# Side-chain swaps in a minibinder against a cyanobacterial nucleotidyltransferase

The target was a nucleotidyltransferase from Cyanobacteriota.

Target sequence: MKIDELLHEKREKILQIAQKHGAYNVRIFDLGVQDKPQLDEEVDFLVNLEPERSLLDQGGLLMELRDLLGCEVYVFTEAGLQEDYRDRVLKEAIPV

Starting binder: SEEEEKKRLLLALIKSVVNRGLYPSVKDEFIEEISSLLGYSIDEIKEKFKEAEKEKEEEIKALQ

All structures and changes in binding described here were computed, and none was measured.

## Threonine in place of Ser16, alanine in place of Pro24

Ser16, in the binder's first helix, grazed the target's Leu62 and Tyr74, while the loop residue Pro24 rested on its Gln82. The mutant was predicted to weaken binding and was dropped. Thr16 reached Tyr74 and Phe76, but Ala24 only brushed Gln82, and the binder's Arg20 and Leu22 lost contacts. Removing proline may have loosened the loop, though either swap could be responsible.

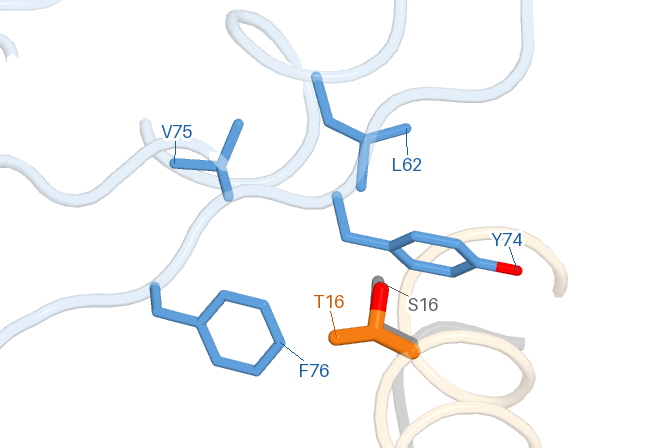
Threonine in place of Ser16 near target Leu62, Tyr74 and Phe76, with the old side chain gray, the new one orange and target residues blue. These views use one predicted model apiece and draw its polar contacts as dashes; only those that persist from model to model count as bonds in the text.

## Isoleucine in place of Leu9, serine in place of Lys27

The first helix's Leu9 lay against target Leu56, Gly59 and Met63, and the loop's Lys27 had no lasting partner. These swaps were predicted to boost binding greatly, and the mutant became the working design. Ile9 kept the same partners and Ser27 gained none, but the binder shifted, bringing its Lys6 onto target Leu56 and its Leu10 onto Leu55 and Leu56. Better burial of those leucines plausibly outweighed the polar contacts lost elsewhere.

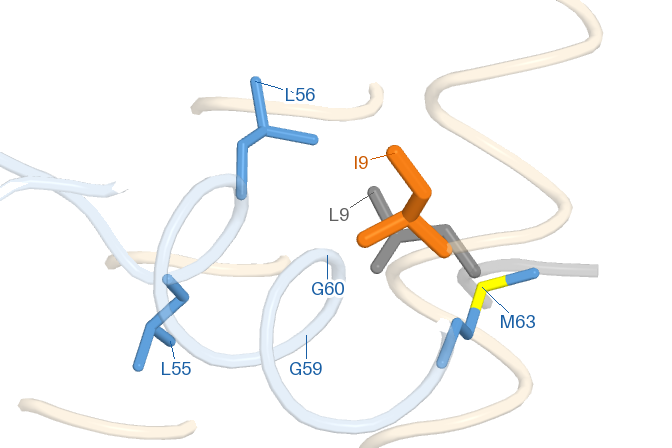
Isoleucine in place of Leu9, with target Leu56, Gly59 and Met63.

## Threonine in place of Leu10, valine in place of Leu13, tyrosine in place of Phe30

All three binder residues touched the target's Leu55, and Leu10 also met Leu56. Predicted binding was sharply diminished, so the mutant was discarded. It could not be placed reliably on the target. Shorter side chains and added hydroxyls probably spoiled the oily pocket around Leu55.

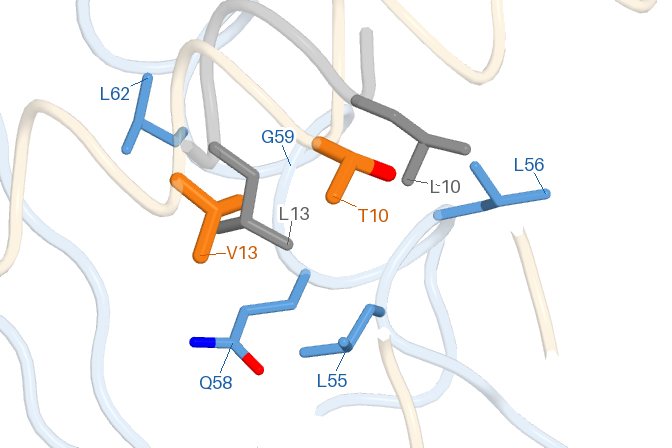
Valine in place of Leu13 and threonine in place of Leu10, near target Leu55 and Leu56.

## Arginine in place of Leu10 and Ile60

Leu10 covered the target's Leu55 and Leu56, while Ile60, in the binder's third helix, touched target Lys36. The pair was predicted to destabilize the complex severely and was not kept. No dependable binding mode emerged. Putting positive charges against leucines and beside a lysine could each have hurt.

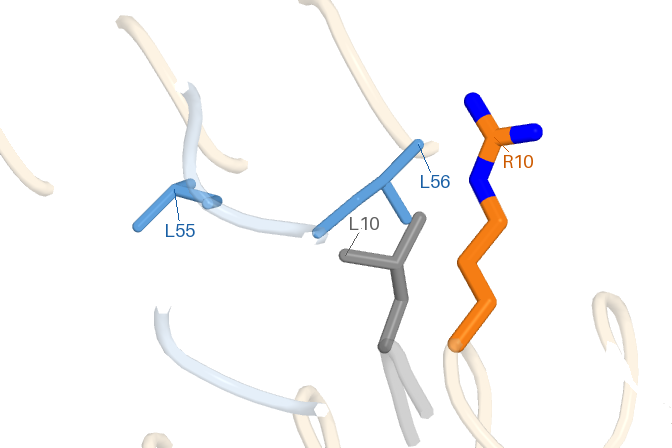
Arginine in place of Leu10, with target Leu55 and Leu56.

## Leucine in place of Lys6

Lys6, early in the binder's first helix, leaned on target Leu56. This single swap was predicted to weaken binding drastically, and lysine stayed. The mutant's placement was uncertain, leaving no contacts to explain the result. Perhaps this edge position suits a flexible chain that can cover Leu56 while holding its charge in water.

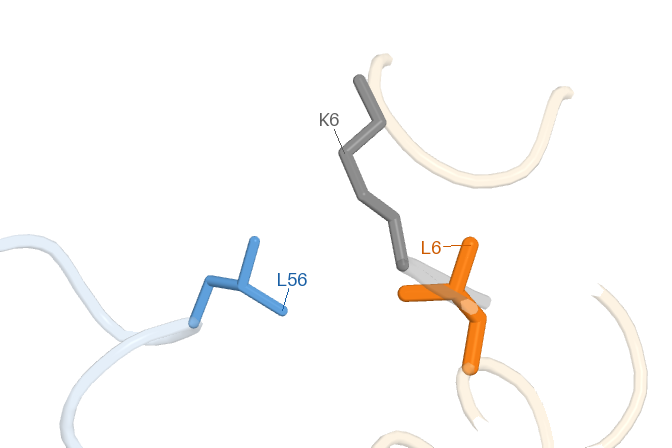
Leucine in place of Lys6, beside target Leu56.

## Leucine in place of Lys6, alanine in place of Ser16, lysine in place of Arg20

The binder's Lys6 touched target Leu56, and Ser16 touched Tyr74. Arg20 formed salt bridges with target Glu42 and Asp44 and lay against Leu31, Tyr74 and Phe76. The mutant was predicted to diminish binding heavily and was set aside. Its position on the target was unresolved. Since Leu6 alone had done similar damage, little could be inferred about the other swaps.

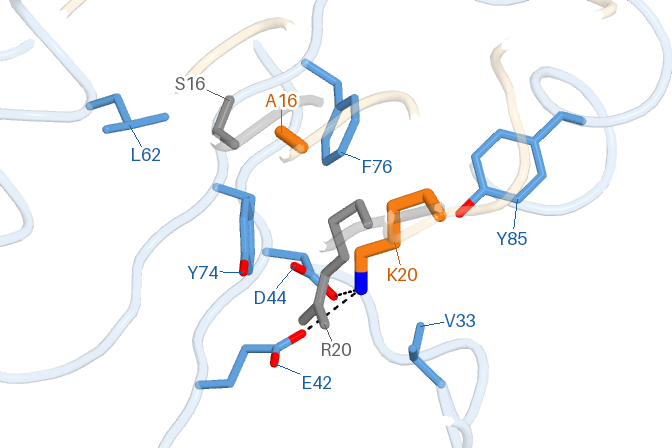
Lysine in place of Arg20 and alanine in place of Ser16, near target Glu42, Asp44, Tyr74 and Phe76.

## Tryptophan in place of Asn19 and Phe30, threonine in place of Arg20

Asn19 touched the target's Tyr74, Arg20 bridged its Glu42 and Asp44, and Phe30 sat on its Leu55. Together the swaps were predicted to destabilize the complex markedly, and none was kept. The binder shifted, with Trp19 meeting target Lys36 and Trp30 staying on Leu55. Thr20 touched Tyr74 and Phe76 but could not form salt bridges. That loss, and the binder's Lys6 and Leu10 leaving the target's leucines, probably contributed.

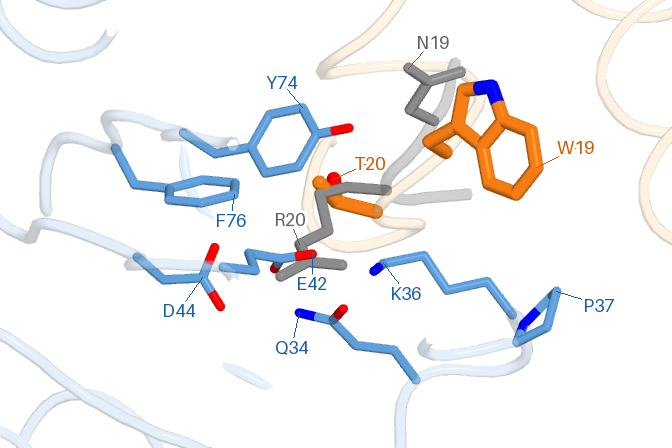
Threonine in place of Arg20 and tryptophan in place of Asn19, near target Lys36, Glu42, Asp44 and Tyr74.

## Glutamine in place of Glu33

Glu33, in the binder's second helix, rested on target Leu55 and hydrogen-bonded to its backbone. Conservative as it was, the swap was predicted to weaken binding substantially, so glutamate remained. Gln33 still touched Leu55 but lost the hydrogen bond, and the binder's loop lost contacts with target Gln82. A charged carboxylate likely made the better acceptor for a backbone NH at the start of the target's helix.

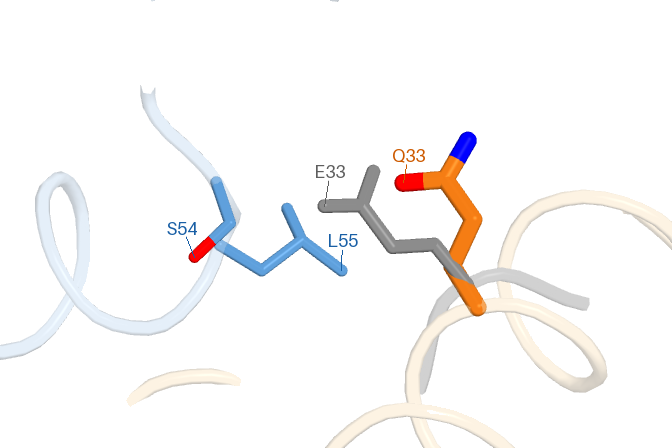
Glutamine in place of Glu33, with target Ser54 and Leu55.

## Isoleucine in place of Val26

Val26 sat in the binder's loop without any persistent target contact. The swap was predicted to strengthen binding, and the mutant became the working design. Ile26 found no partner either, but the binder's Gly21 gained a backbone hydrogen bond to target Gln82. The larger side chain may have helped by supporting the loop's shape.

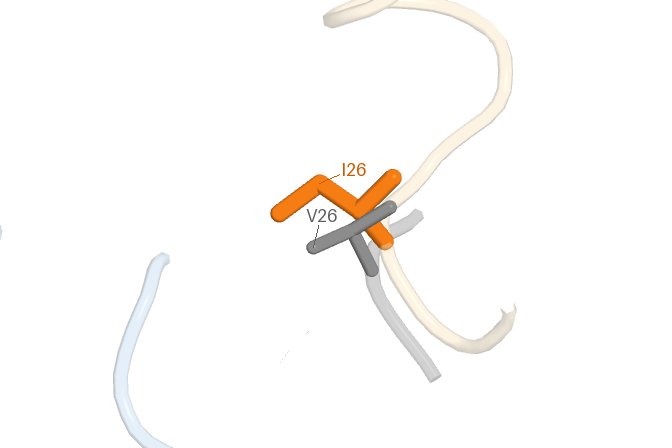
Isoleucine in place of Val26, with no target residue close enough to draw.

## Histidine in place of Ser25

The binder's Ser25 hydrogen-bonded to target Gln82. Predicted binding was essentially unchanged, and the working design kept serine. His25 paired with Gln82 backbone to backbone and lay against target Tyr85. Losses elsewhere, including the binder's Asn19 contact with target Tyr74, may have offset the gains.

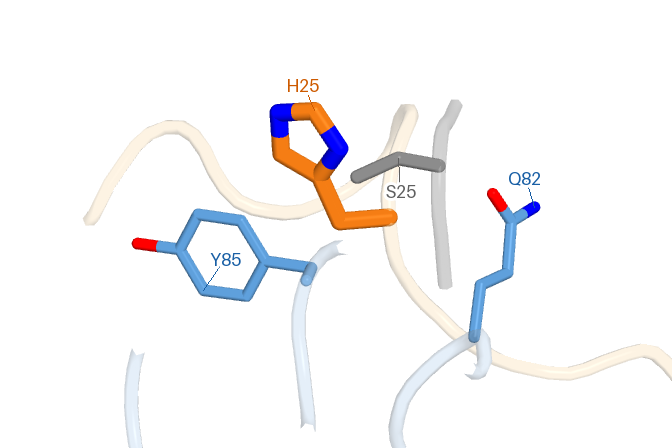
Histidine in place of Ser25 near target Gln82 and Tyr85, with the old binder laid onto the new pose.

## Glutamate in place of Lys7, valine in place of Ile26

Neither Lys7, in the binder's first helix, nor the loop's Ile26 touched the target consistently. This mutant was predicted to diminish binding and was dropped. The new residues also lacked partners, and the binder's Gly21 lost its bond to target Gln82. That fitted a role for Ile26 in shaping the loop, although the charge reversal could also have mattered.

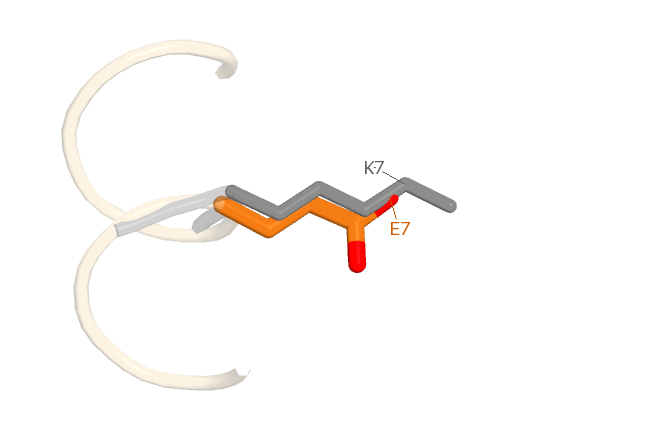
Glutamate in place of Lys7, with no target residue near enough to show.

## Glutamate in place of Leu22, phenylalanine in place of Lys56

The loop's Leu22 nestled against target Phe76 and Gln82, while the binder's Lys56, in its third helix, formed a salt bridge with target Asp35. The swaps were predicted to destabilize the complex greatly and were discarded. No trustworthy arrangement was found. Burying a carboxylate against Phe76 was the likelier problem, but the salt bridge was removed too.

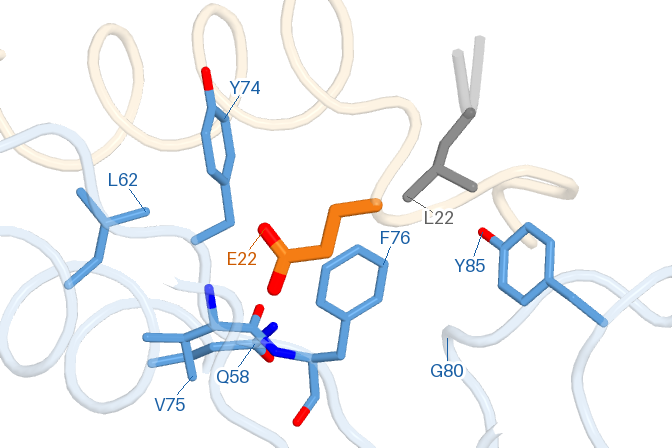
Glutamate in place of Leu22 near target Tyr74, Phe76 and Tyr85, with the mutant laid onto the earlier design's pose.

## Glutamate in place of Asn19, histidine in place of Ser25, threonine in place of Ser27

Asn19 touched the target's Tyr74, Ser25 bonded to its Gln82, and Ser27 had no regular partner. The combination was predicted to boost binding and became the working design. Glu19 formed a salt bridge with target Arg66 and a hydrogen bond to Tyr74, despite the like charge of nearby Glu72. His25 again met Gln82 and Tyr85. Thr27 bonded backbone to backbone with target Gly80 and touched Leu81 and Gln82. Because His25 alone had been neutral, the gain probably involved Glu19, Thr27 or both.

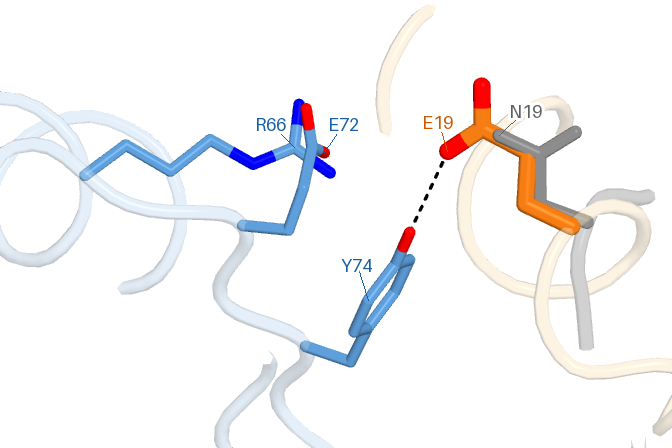
Glutamate in place of Asn19, with target Arg66, Glu72 and Tyr74.

## Proline in place of Ala12, glycine in place of Ser16, tyrosine in place of Lys56

The binder's Ala12 skimmed target Met63, Ser16 touched Tyr74, and Lys56 by now had no stable partner. The mutant was predicted to leave binding about the same and was not adopted. Pro12 settled on Met63, Gly16 only grazed Tyr74 and Phe76, and Tyr56 brushed target Lys36. Proline and glycine usually unsettle helices, so the added contacts may have balanced that cost.

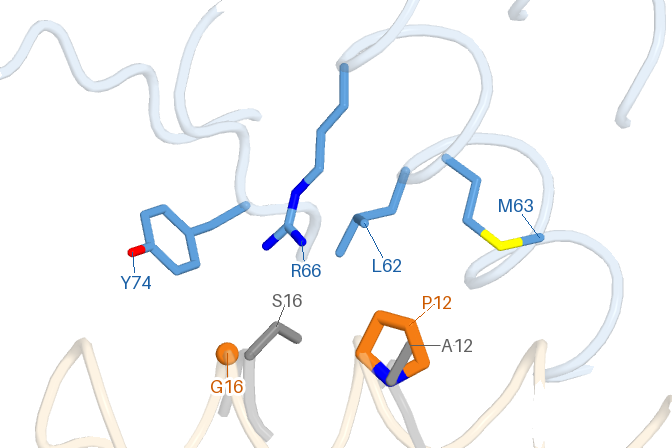
Glycine in place of Ser16 and proline in place of Ala12, near target Met63 and Tyr74.

## Glutamine in place of Arg8

Arg8, in the binder's first helix, lay across target Met63. The swap made no appreciable difference to predicted binding, and arginine stayed. Gln8 held no lasting contact, suggesting that Arg8's contribution had been small.

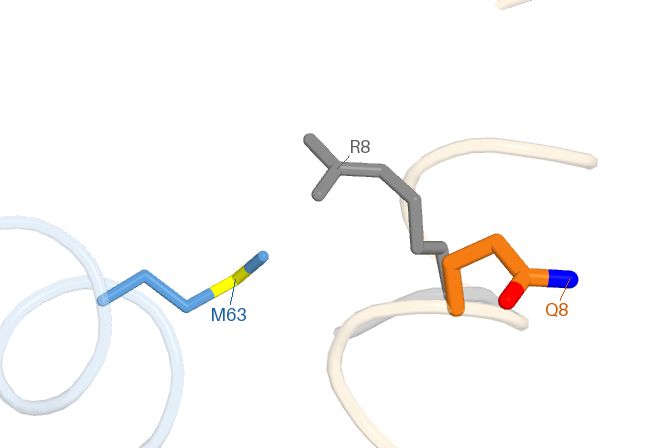
Glutamine in place of Arg8, beside target Met63.

## Alanine in place of Val17

The first helix's Val17 made only glancing contact with target Phe76. Alanine was predicted to weaken binding sharply and was rejected. Ala17 lost that contact, and the binder's Glu33 slipped off target Ser54. Such small changes hardly explained the outcome, and valine may have mattered more for the binder's own core.

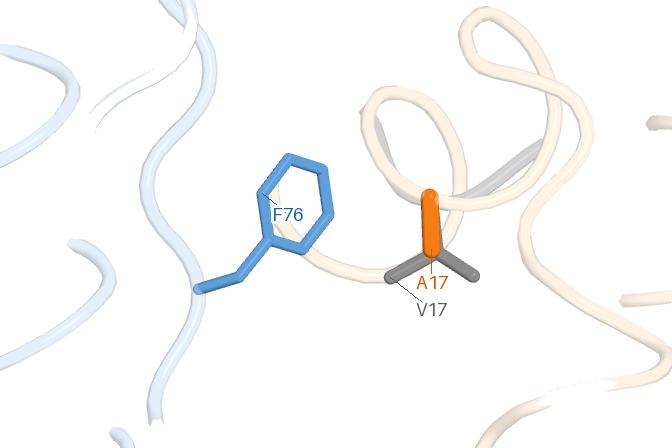
Alanine in place of Val17, near target Phe76.

## Tryptophan in place of Ser16, methionine in place of Glu19

Both binder residues touched target Tyr74, with Glu19 also hydrogen-bonding to it and pairing with Arg66. The mutant was predicted to diminish binding greatly and was dropped. Trp16 spread over target Leu62, Met63, Arg66 and Tyr74, while Met19 scarcely reached Tyr74. The extra surface apparently could not replace Glu19's polar bonds, or the tryptophan itself crowded the site.

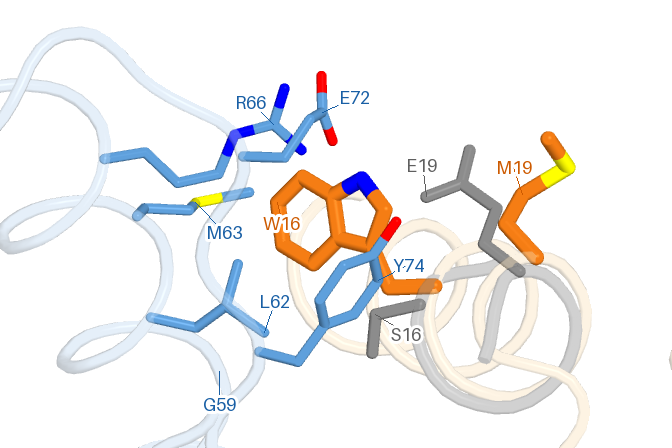
Tryptophan in place of Ser16 and methionine in place of Glu19, near target Leu62, Met63, Arg66 and Tyr74.

## Arginine in place of Lys15, glycine in place of Ser16, valine in place of Ile60

Of these binder residues, only Ser16 had a consistent partner, the target's Tyr74. Predicted binding held roughly level, and the working design stood. Arg15 made no steady contact, Gly16 skimmed Tyr74 and Phe76, and Val60 touched target Lys36. Serine's side chain again seemed dispensable.

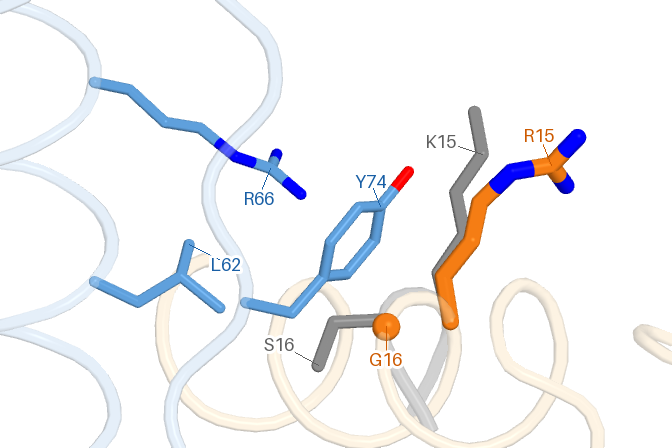
Glycine in place of Ser16 and arginine in place of Lys15, near target Leu62, Arg66 and Tyr74.

## The final design and the target's preferences

The best design carried Ile9, Glu19, His25, Ile26 and Thr27. It was predicted to strengthen binding greatly over the starting binder, with a confidently modelled interface.

Final binder: SEEEEKKRILLALIKSVVERGLYPHITDEFIEEISSLLGYSIDEIKEKFKEAEKEKEEEIKALQ

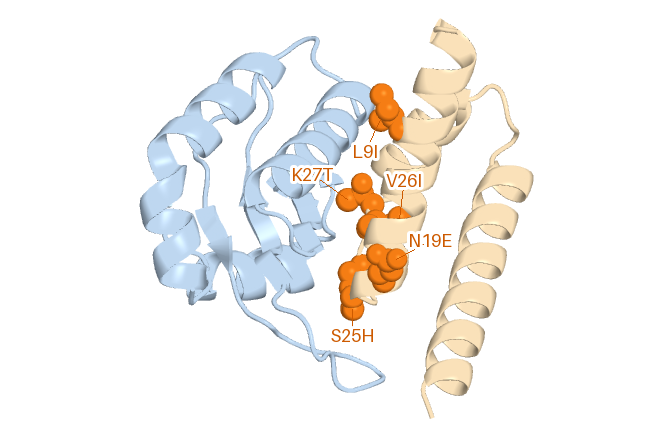
The final complex, with the target pale blue, the binder pale orange and the side chains that differ from the start as orange spheres.

The predictions favored hydrophobic cover for the target's Leu55 and Leu56, supplied by the binder's Ile9, Leu10, Leu13, Phe30, Ile34 and Leu37. Single swaps supported keeping Lys6 and Glu33 at the edge of that patch, and Val17 near target Phe76.

Around the target's Tyr74, they favored matched charges, with the binder's Glu19 facing Arg66 and its Arg20 facing Glu42 and Asp44, though these positions were only changed in combinations. The binder's loop did best with hydrophobic Leu22 on target Phe76 and Tyr85, isoleucine at 26, and backbone hydrogen bonds to target Gly80 and Gln82. Binder position 8 tolerated glutamine, and position 16 tolerated glycine.

The predictions argued against mutants that put polar or charged groups at binder positions 10 or 22, shrank 17 or 26, placed leucine at 6 or tryptophan at 16, or removed the charges at 19, 20 or 33.